Antibody variants against bacterial thioredoxin

The target was a bacterial thioredoxin, a small protein that reduces disulfide bonds in other proteins. The site lay around its active-site tryptophan, taking in the start of the following helix and the neighbouring loops.

Target sequence: MSDGKATVSVTDDSFSDDVLSSSTPVLVDFWATWCGPCKMVAPVLEEIATEKAGQLTVAKIDVDANPATARDFQVVSIPTMILFKDGAPVKRIVGAKGKAALLRELADVV

Starting antibody Fv: VH: QITLKESGPTLVKPTQTLTLTCTVSGFSDASYMDNWIRQPPGKALEWLGVIASSDLIFYNAAFMSRLTITKDNSKNQVVLTMNNMDPVDTATYYCARRIFYPDGEIKDYWGQGTLVTVSS VL: DIQMTQSPSSLSASVGDRVTITCKASQDIGYDLAWYQQKPGKAPKLLIYDASSRATGVPDRFSGSGYGTDFTFTISSLQPEDIATYFCQQYFIPPFTFGQGTKLEIK

Computed backbone of the complex, before any changes:
């Protein structure tokens, strides 16, 4: 966790506390180690997490290690990012996006 | 440590359905993908599809209409089903597990392959 | 789909020669490229992953380099046991396509 990253890792077990009960909106990135486009998106998410600290939490969940959450939210491709606010999913972003595109998708919430 | 073995028929008639089973011995402690790959005699490797440890599945679009990959975790088996076989489908069929470790290491484990001949 | 184009299709070289095989991807795949050796009647064996990392147990004479679309595989000093067909494979995005192969013979 303290590897200099602004994004946080979540698990099937921690998801309710860290995402659903969060007082700030949480953008959750669904990823896996084999996913090439996920690697392209990762540094963009770190930038956003740093710039939006205090307004938005950016979390990552490995779907191979944590398949229950991916199933529960019907994630069938990766990367998929889901924005949670007040315990509910409010936006779904499928596929790798550049920083400007991600910020546009998030503009009406953060 | 991890071994894979393909099993199923070696001779199939045109239009029949091929079912191949990959039996995996051992356990992976990291993310993995179980690939099906074939090689027609004397030709290049063709990637058919994959099922990940997350149960995500991806197919080669050229085969997608007649190809199904499933798995049975209780038996450590990955199953390839290919409908409407044709003589051009004659090939050695491989299953292969690729393991993706957090430190960046990748390991491959291949079955020995099974030759499937499609002939009248 | 990402096409992988290998060059040359075949080559002949002498023991001790430096051998170079190239692989070109039809789009940027970062480092997500593997090199395989396949001997007749055998399954492919992974030699190089992530463009330049040797798999466990692979001799030092095998190396790889490249990023993006242009990749190179090198055998620094060819040995008799290196007779094989060599394939590249991208694993950036499914389908994880292979190059057409390079058949290497010793003259």
């Amino acid at each position: 966790m303290s590897d200099g990253k602004a994004t946080v890792s979540v698990t099937d077990d921690s998801f309710s506390d860290d995402v659903l009960s969060s007082s700030t909106p949480v953008l959750v990135d669904f990823w896996a180690t084999w996913c090439g486009p996920c690697k392209m998106v990762a540094p963009v998410l770190e930038e956003i997490a740093t710039e939006k600290a205090g307004q938005l939490t950016v979390a990552k969940i490995d779907v191979d290690a944590n398949p229950a959450t991916a199933r529960d939210f019907q994630v069938v491709s990766i990367p998929t990012m889901i924005l949670f606010k007040d315990g509910a999913p409010v936006k779904r972003i499928v596929g790798a996006k550049g920083k400007a595109a991600l910020l546009r998708e998030l503009a009406d919430v953060v | 440590q991890i071994t894979l073995k393909e099993s199923g028929p070696t001779l199939v008639k045109p239009t029949q359905t091929l079912t191949l089973t990959c039996t995996v011995s051992g356990f992976s402690d990291a993310s993995y993908m179980d690939n099906w790959i074939r090689q027609p005699p004397g030709k290049a490797l063709e990637w058919l599809g994959v099922i990940a440890s997350s149960d995500l599945i991806f197919y080669n679009a050229a085969f997608m209409s007649r190809l199904t990959i499933t798995k049975d975790n209780s038996k450590n088996q990955v199953v390839l089903t290919m409908n409407n076989m044709d003589p051009v489908d004659t090939a050695t069929y491989y299953c292969a597990r690729r393991i993706f470790y957090p430190d960046g290491e990748i390991k491959d484990y291949w079955g020995q392959g099974t030759l499937v001949t499609v002939s009248s | 789909d990402i096409q992988m184009t290998q060059s040359p299709s075949s080559l002949s070289a002498s023991v001790g020669d430096r051998v170079t095989i190239t692989c070109k991807a039809s789009q940027d795949i970062g480092y997500d490229l593997a090199w395989y050796q396949q001997k007749p009647g055998k399954a492919p064996k992974l030699l190089i992953y992530d463009a330049s990392s040797r798999a466990t147990g692979v001799p030092d004479r095998f190396s790889g380099s490249g990023y993006g679309t242009d990749f190179t595989f090198t055998i620094s000093s060819l040995q008799p046991e290196d007779i094989a067909t060599y394939f590249c494979q991208q694993y950036f995005i499914p389908p994880f396509t292979f190059g057409q192969g390079t058949k290497l013979e010793i003259k």

Every structure and binding outcome described here was predicted by computation, and none was measured. Antibody residues are marked VH or VL and numbered sequentially along each chain; residues without a chain label belong to thioredoxin.

In the starting model, VH surrounded Trp34 and reached the loops carrying Asp64 and Ile78, while VL met the helix from Gly36 to Met40. Each step made one change to the template, meaning the best design up to that point.

Step 1. VH Ser31Asn replaced a CDR-H1 serine that lay against Asp64 and hydrogen-bonded to it. The change was predicted to diminish binding and was dropped. The variant could not be placed reliably on the target, so its contacts were unknown. The longer amide may have fitted poorly where a short hydroxyl had reached the carboxylate.

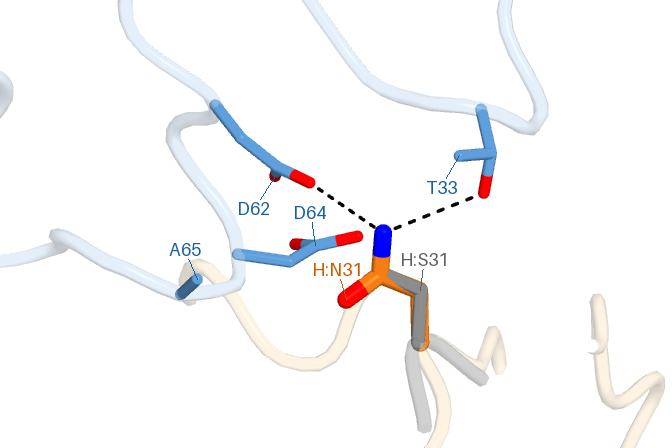
VH Ser31Asn near Thr33, Asp62, Asp64 and Ala65, with the old side chain in gray, the new one in orange and target residues in blue. These views use one predicted model apiece and draw its polar contacts as dashes; the text goes by what most predictions agree on, which may be fewer bonds.

Step 2. VH Arg98Met removed the charge from a CDR-H3 position that had no consistent contact with thioredoxin. The modelled interface deteriorated sharply, and the arginine stayed. No dependable binding mode emerged. Direct contacts did not explain the loss, though the arginine may have helped hold the loop in shape.

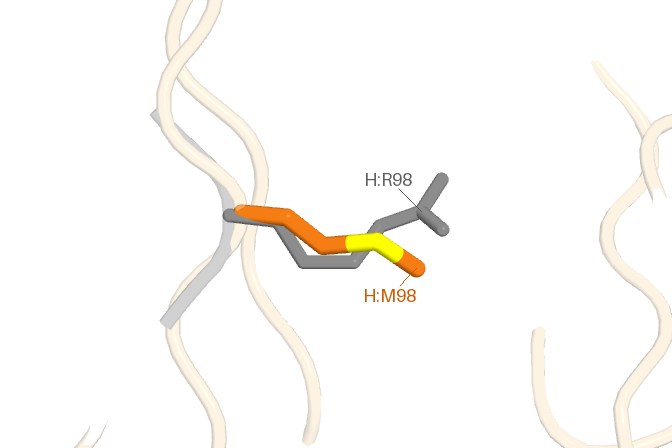
VH Arg98Met laid onto the template's pose, with no target residue near enough to draw.

Step 3. VH Met33Leu exchanged one hydrophobic side chain for another at a CDR-H1 position resting on Trp34. The modelled interface improved, and this variant became the template. Leucine touched the same tryptophan, so the gain may have come from a branched, less flexible side chain sitting more snugly against the indole ring.

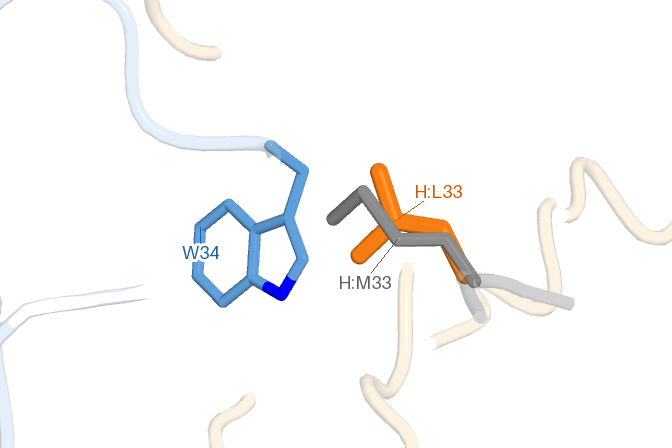
VH Met33Leu beside Trp34.

Step 4. VH Ser31Gln put a long amide in place of the serine hydrogen-bonded to Asp64. Predicted binding diminished greatly, leaving the template as it was. The model gave no trustworthy arrangement of the complex. As with asparagine, the likely problem was too much length for a gap that suited serine.

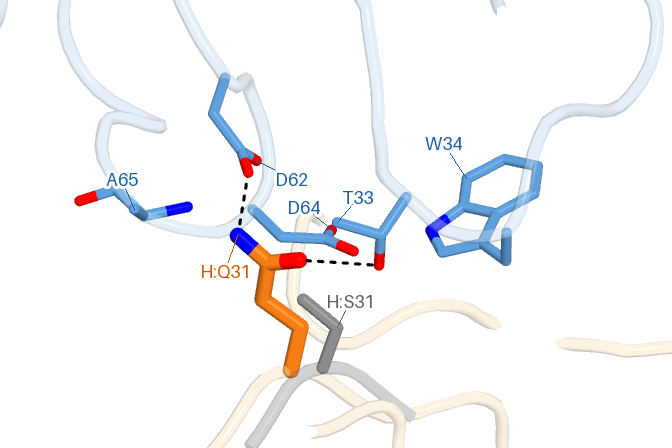
VH Ser31Gln with Thr33, Trp34, Asp62, Asp64 and Ala65.

Step 5. VH Phe100Met substituted a flexible thioether for the CDR-H3 ring that leaned on Trp34. A large deterioration of the modelled interface followed, and phenylalanine was retained. The variant's position on the target was uncertain. Methionine is also hydrophobic, which suggested that the ring's flat shape or aromatic character mattered beside the tryptophan.

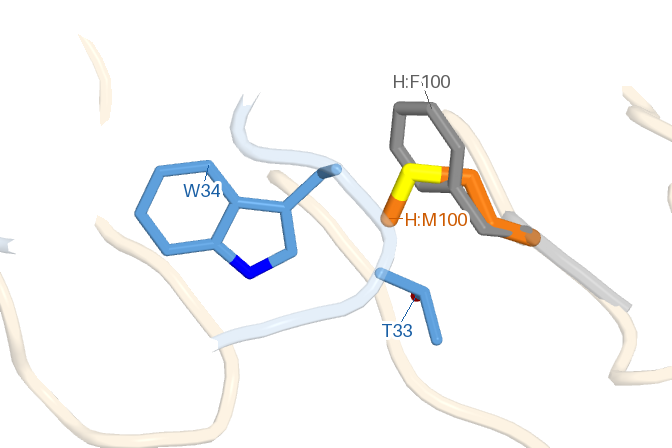
VH Phe100Met next to Thr33 and Trp34.

Step 6. VL Tyr31Asp introduced an acid in CDR-L1, where the tyrosine had made no lasting target contact. Predicted binding was essentially unchanged, and the change was not carried forward. The aspartate only grazed Lys39, probably too loosely for the opposite charges to be of use.

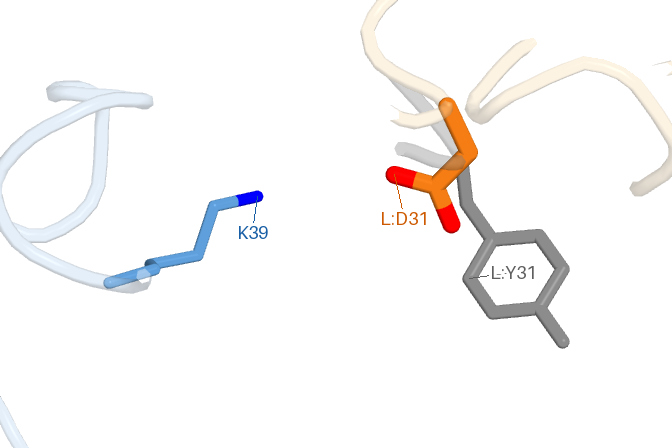
VL Tyr31Asp near Lys39.

Step 7. VH Phe58Tyr added a hydroxyl to a CDR-H2 ring that lay against Trp34. This was predicted to boost binding and entered the template. Tyrosine kept the tryptophan contact and formed a hydrogen bond to the backbone of Ile78. The benefit probably came from gaining a polar anchor without giving up aromatic packing.

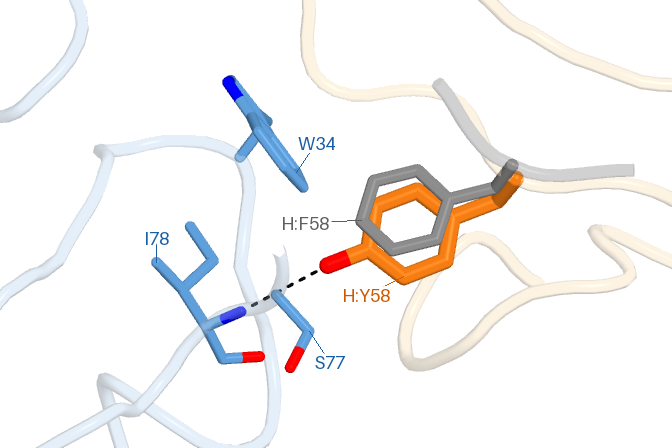
VH Phe58Tyr with Trp34, Ser77 and Ile78.

Step 8. VH Ser54Tyr enlarged a CDR-H2 serine that nestled against Val63 and Asp64 and held the latter through backbone and side-chain hydrogen bonds. The modelled interface deteriorated severely, so serine remained. Tyrosine still touched Val63, reached Pro67 and Ala70, and hydrogen-bonded to the Val75 backbone, but the Asp64 interactions were gone. Its new contacts apparently could not make up for leaving that carboxylate with fewer partners.

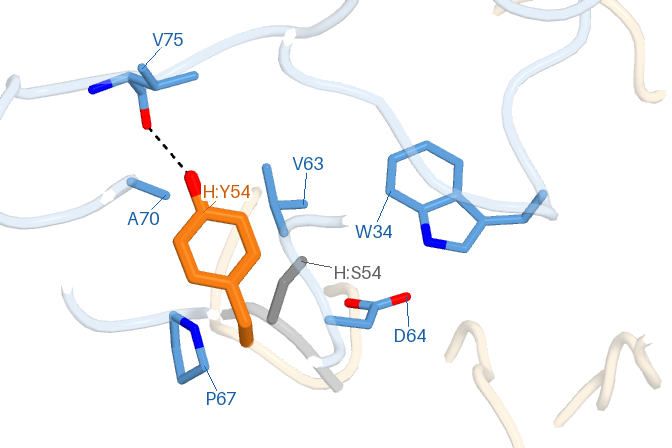
VH Ser54Tyr among Trp34, Val63, Asp64, Pro67, Ala70 and Val75.

Step 9. VL Phe92Arg altered the CDR-L3 residue that covered Gly36, Pro37 and Met40 and shared a backbone-to-backbone hydrogen bond with Gly36. It was predicted to diminish binding greatly and was set aside. The complex could not be modelled with confidence. A flexible, charged side chain was probably a poor match for this nonpolar patch of helix.

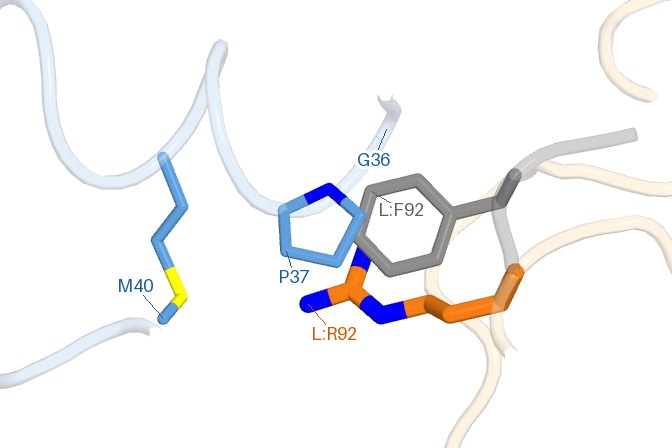
VL Phe92Arg beside Gly36, Pro37 and Met40.

Step 10. VH Leu56Asn placed an amide where a CDR-H2 leucine had sat among Trp34, Val76 and Ile78. The template kept its leucine, because the modelled interface deteriorated steeply. No reliable contacts could be assigned to the variant. The two residues are similar in size, so the likely cost was putting a polar group into a hydrophobic cluster.

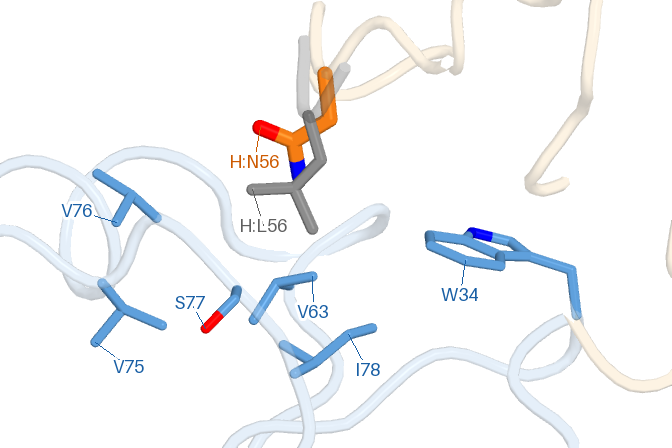
VH Leu56Asn with Trp34, Val63 and the loop from Val75 to Ile78.

Step 11. VH Ser31His brought an imidazole ring to the position where serine bonded to Asp64. Binding was predicted to diminish, and the change was discarded. Histidine still touched Asp64 but hydrogen-bonded to Asp62 instead. Together with the asparagine and glutamine variants, this suggested that a small hydroxyl directed at Asp64 served better than a larger polar group.

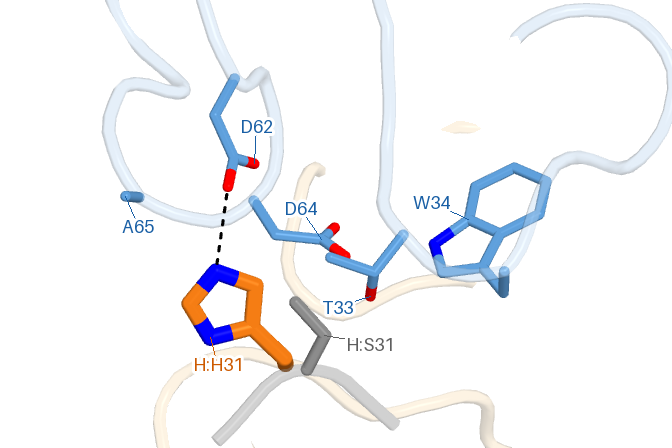
VH Ser31His near Thr33, Trp34, Asp62, Asp64 and Ala65.

Step 12. VH Pro102Glu swapped a CDR-H3 proline, which had no persistent target contact, for an acid. The modelled interface stayed about level, and the template kept proline. Glutamate did not engage thioredoxin either, consistent with a position lying outside the interface.

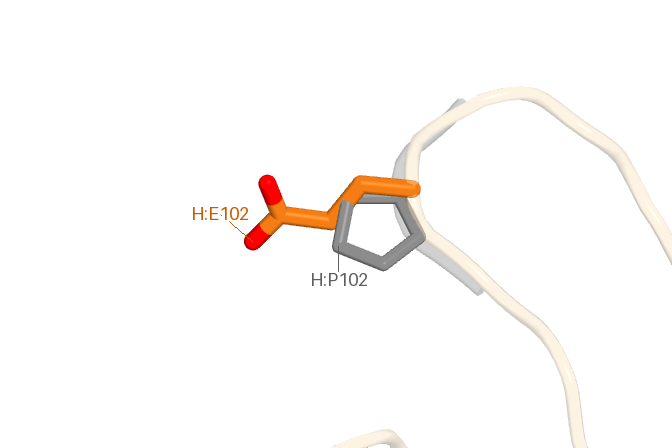
VH Pro102Glu, with no target residue close enough to show.

Step 13. VH Ser53Lys put a long, basic side chain in place of a CDR-H2 serine hydrogen-bonded to Asp64. The result was a predicted boost in binding and a new template. Lysine lay against Asp64 without the hydrogen bond. General attraction to this acidic loop may have helped, although no salt bridge appeared in the model.

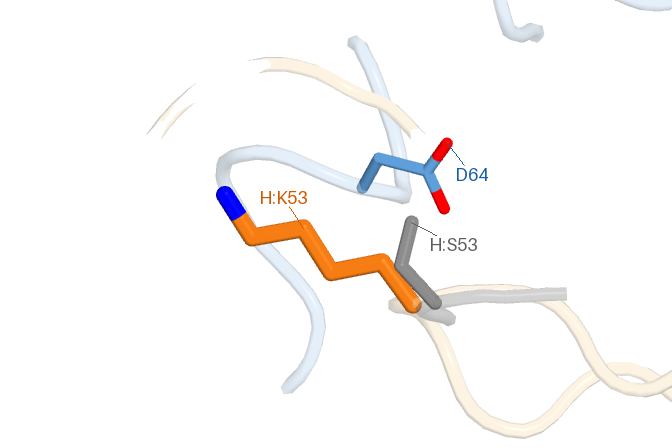
VH Ser53Lys next to Asp64.

Step 14. VL Ile93Glu made an acid of the CDR-L3 residue resting against Pro37. The modelled interface improved, and the glutamate joined the template. It touched Pro37 as isoleucine had and found no new partner, so the contacts left the gain unexplained.

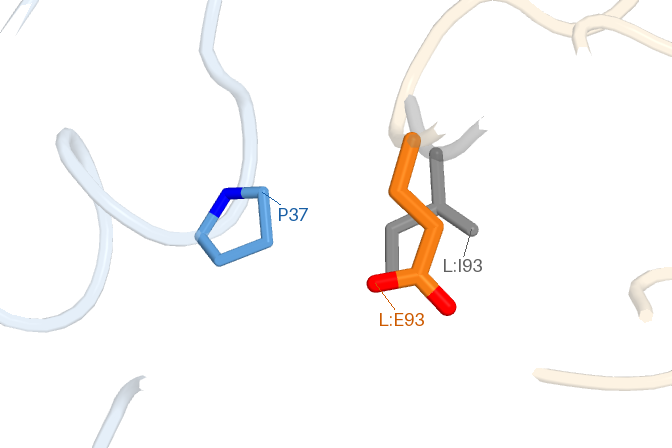
VL Ile93Glu beside Pro37.

Step 15. VL Phe92Leu put a smaller aliphatic side chain at the position that spanned Gly36, Pro37 and Met40 and bonded to the Gly36 backbone. Predicted binding diminished, and phenylalanine stayed. Leucine still met Gly36 and Met40 but lost both Pro37 and the backbone hydrogen bond. Read alongside the arginine variant, this suggested that the broad ring both covered the patch and helped position the loop.

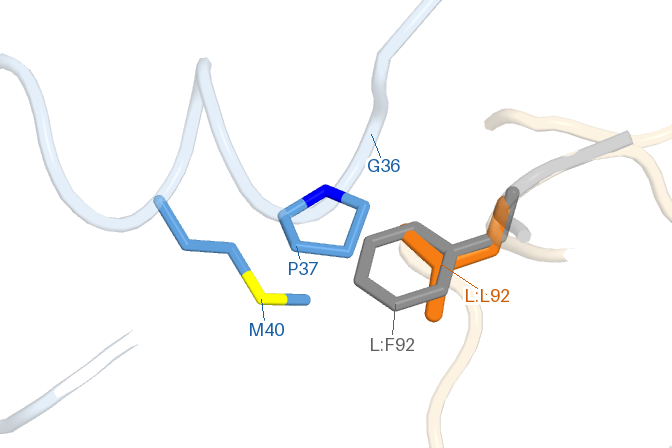
VL Phe92Leu with Gly36, Pro37 and Met40.

The highest-ranked design was the template from step 14, which carried VH Met33Leu, VH Ser53Lys, VH Phe58Tyr and VL Ile93Glu. Its interface was modelled with confidence, and it was predicted to bind far better than the starting Fv.

Final sequence: VH: QITLKESGPTLVKPTQTLTLTCTVSGFSDASYLDNWIRQPPGKALEWLGVIAKSDLIYYNAAFMSRLTITKDNSKNQVVLTMNNMDPVDTATYYCARRIFYPDGEIKDYWGQGTLVTVSS VL: DIQMTQSPSSLSASVGDRVTITCKASQDIGYDLAWYQQKPGKAPKLLIYDASSRATGVPDRFSGSGYGTDFTFTISSLQPEDIATYFCQQYFEPPFTFGQGTKLEIK

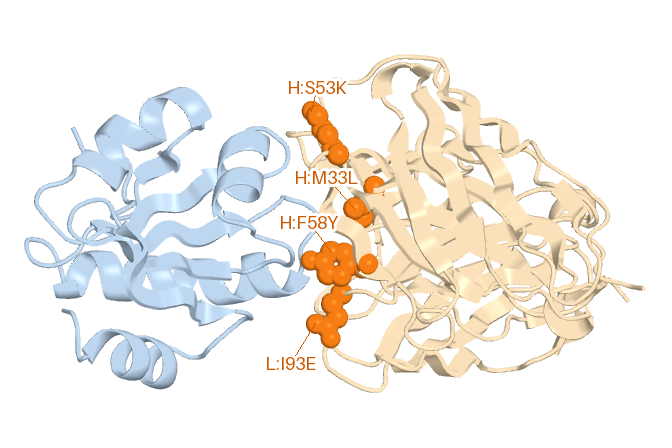
The whole final complex, with thioredoxin in pale blue, the Fv in pale orange and the side chains that differ from the start as orange spheres.

Overall, the predictions favored a hydrophobic enclosure for Trp34, built from aliphatic VH Leu33 and VH Leu56 and aromatic VH Tyr58 and VH Phe100, with the tyrosine also bonding to the Ile78 backbone. Around Asp64 they favored small hydrogen-bond donors, VH Ser31 and VH Ser54, with the longer, positive VH Lys53 alongside. On the helix they preferred the ring of VL Phe92 over Gly36, Pro37 and Met40, with VL Glu93 beside it. VL Asp32 formed a salt bridge with Lys39 in both the starting and final models, but was never varied.

The predictions disfavored larger side chains at VH Ser31 or VH Ser54, a polar replacement for VH Leu56, and loss of the ring at VH Phe100 or VL Phe92. They also favored keeping VH Arg98, which showed that a residue without a steady target contact was not necessarily free to change.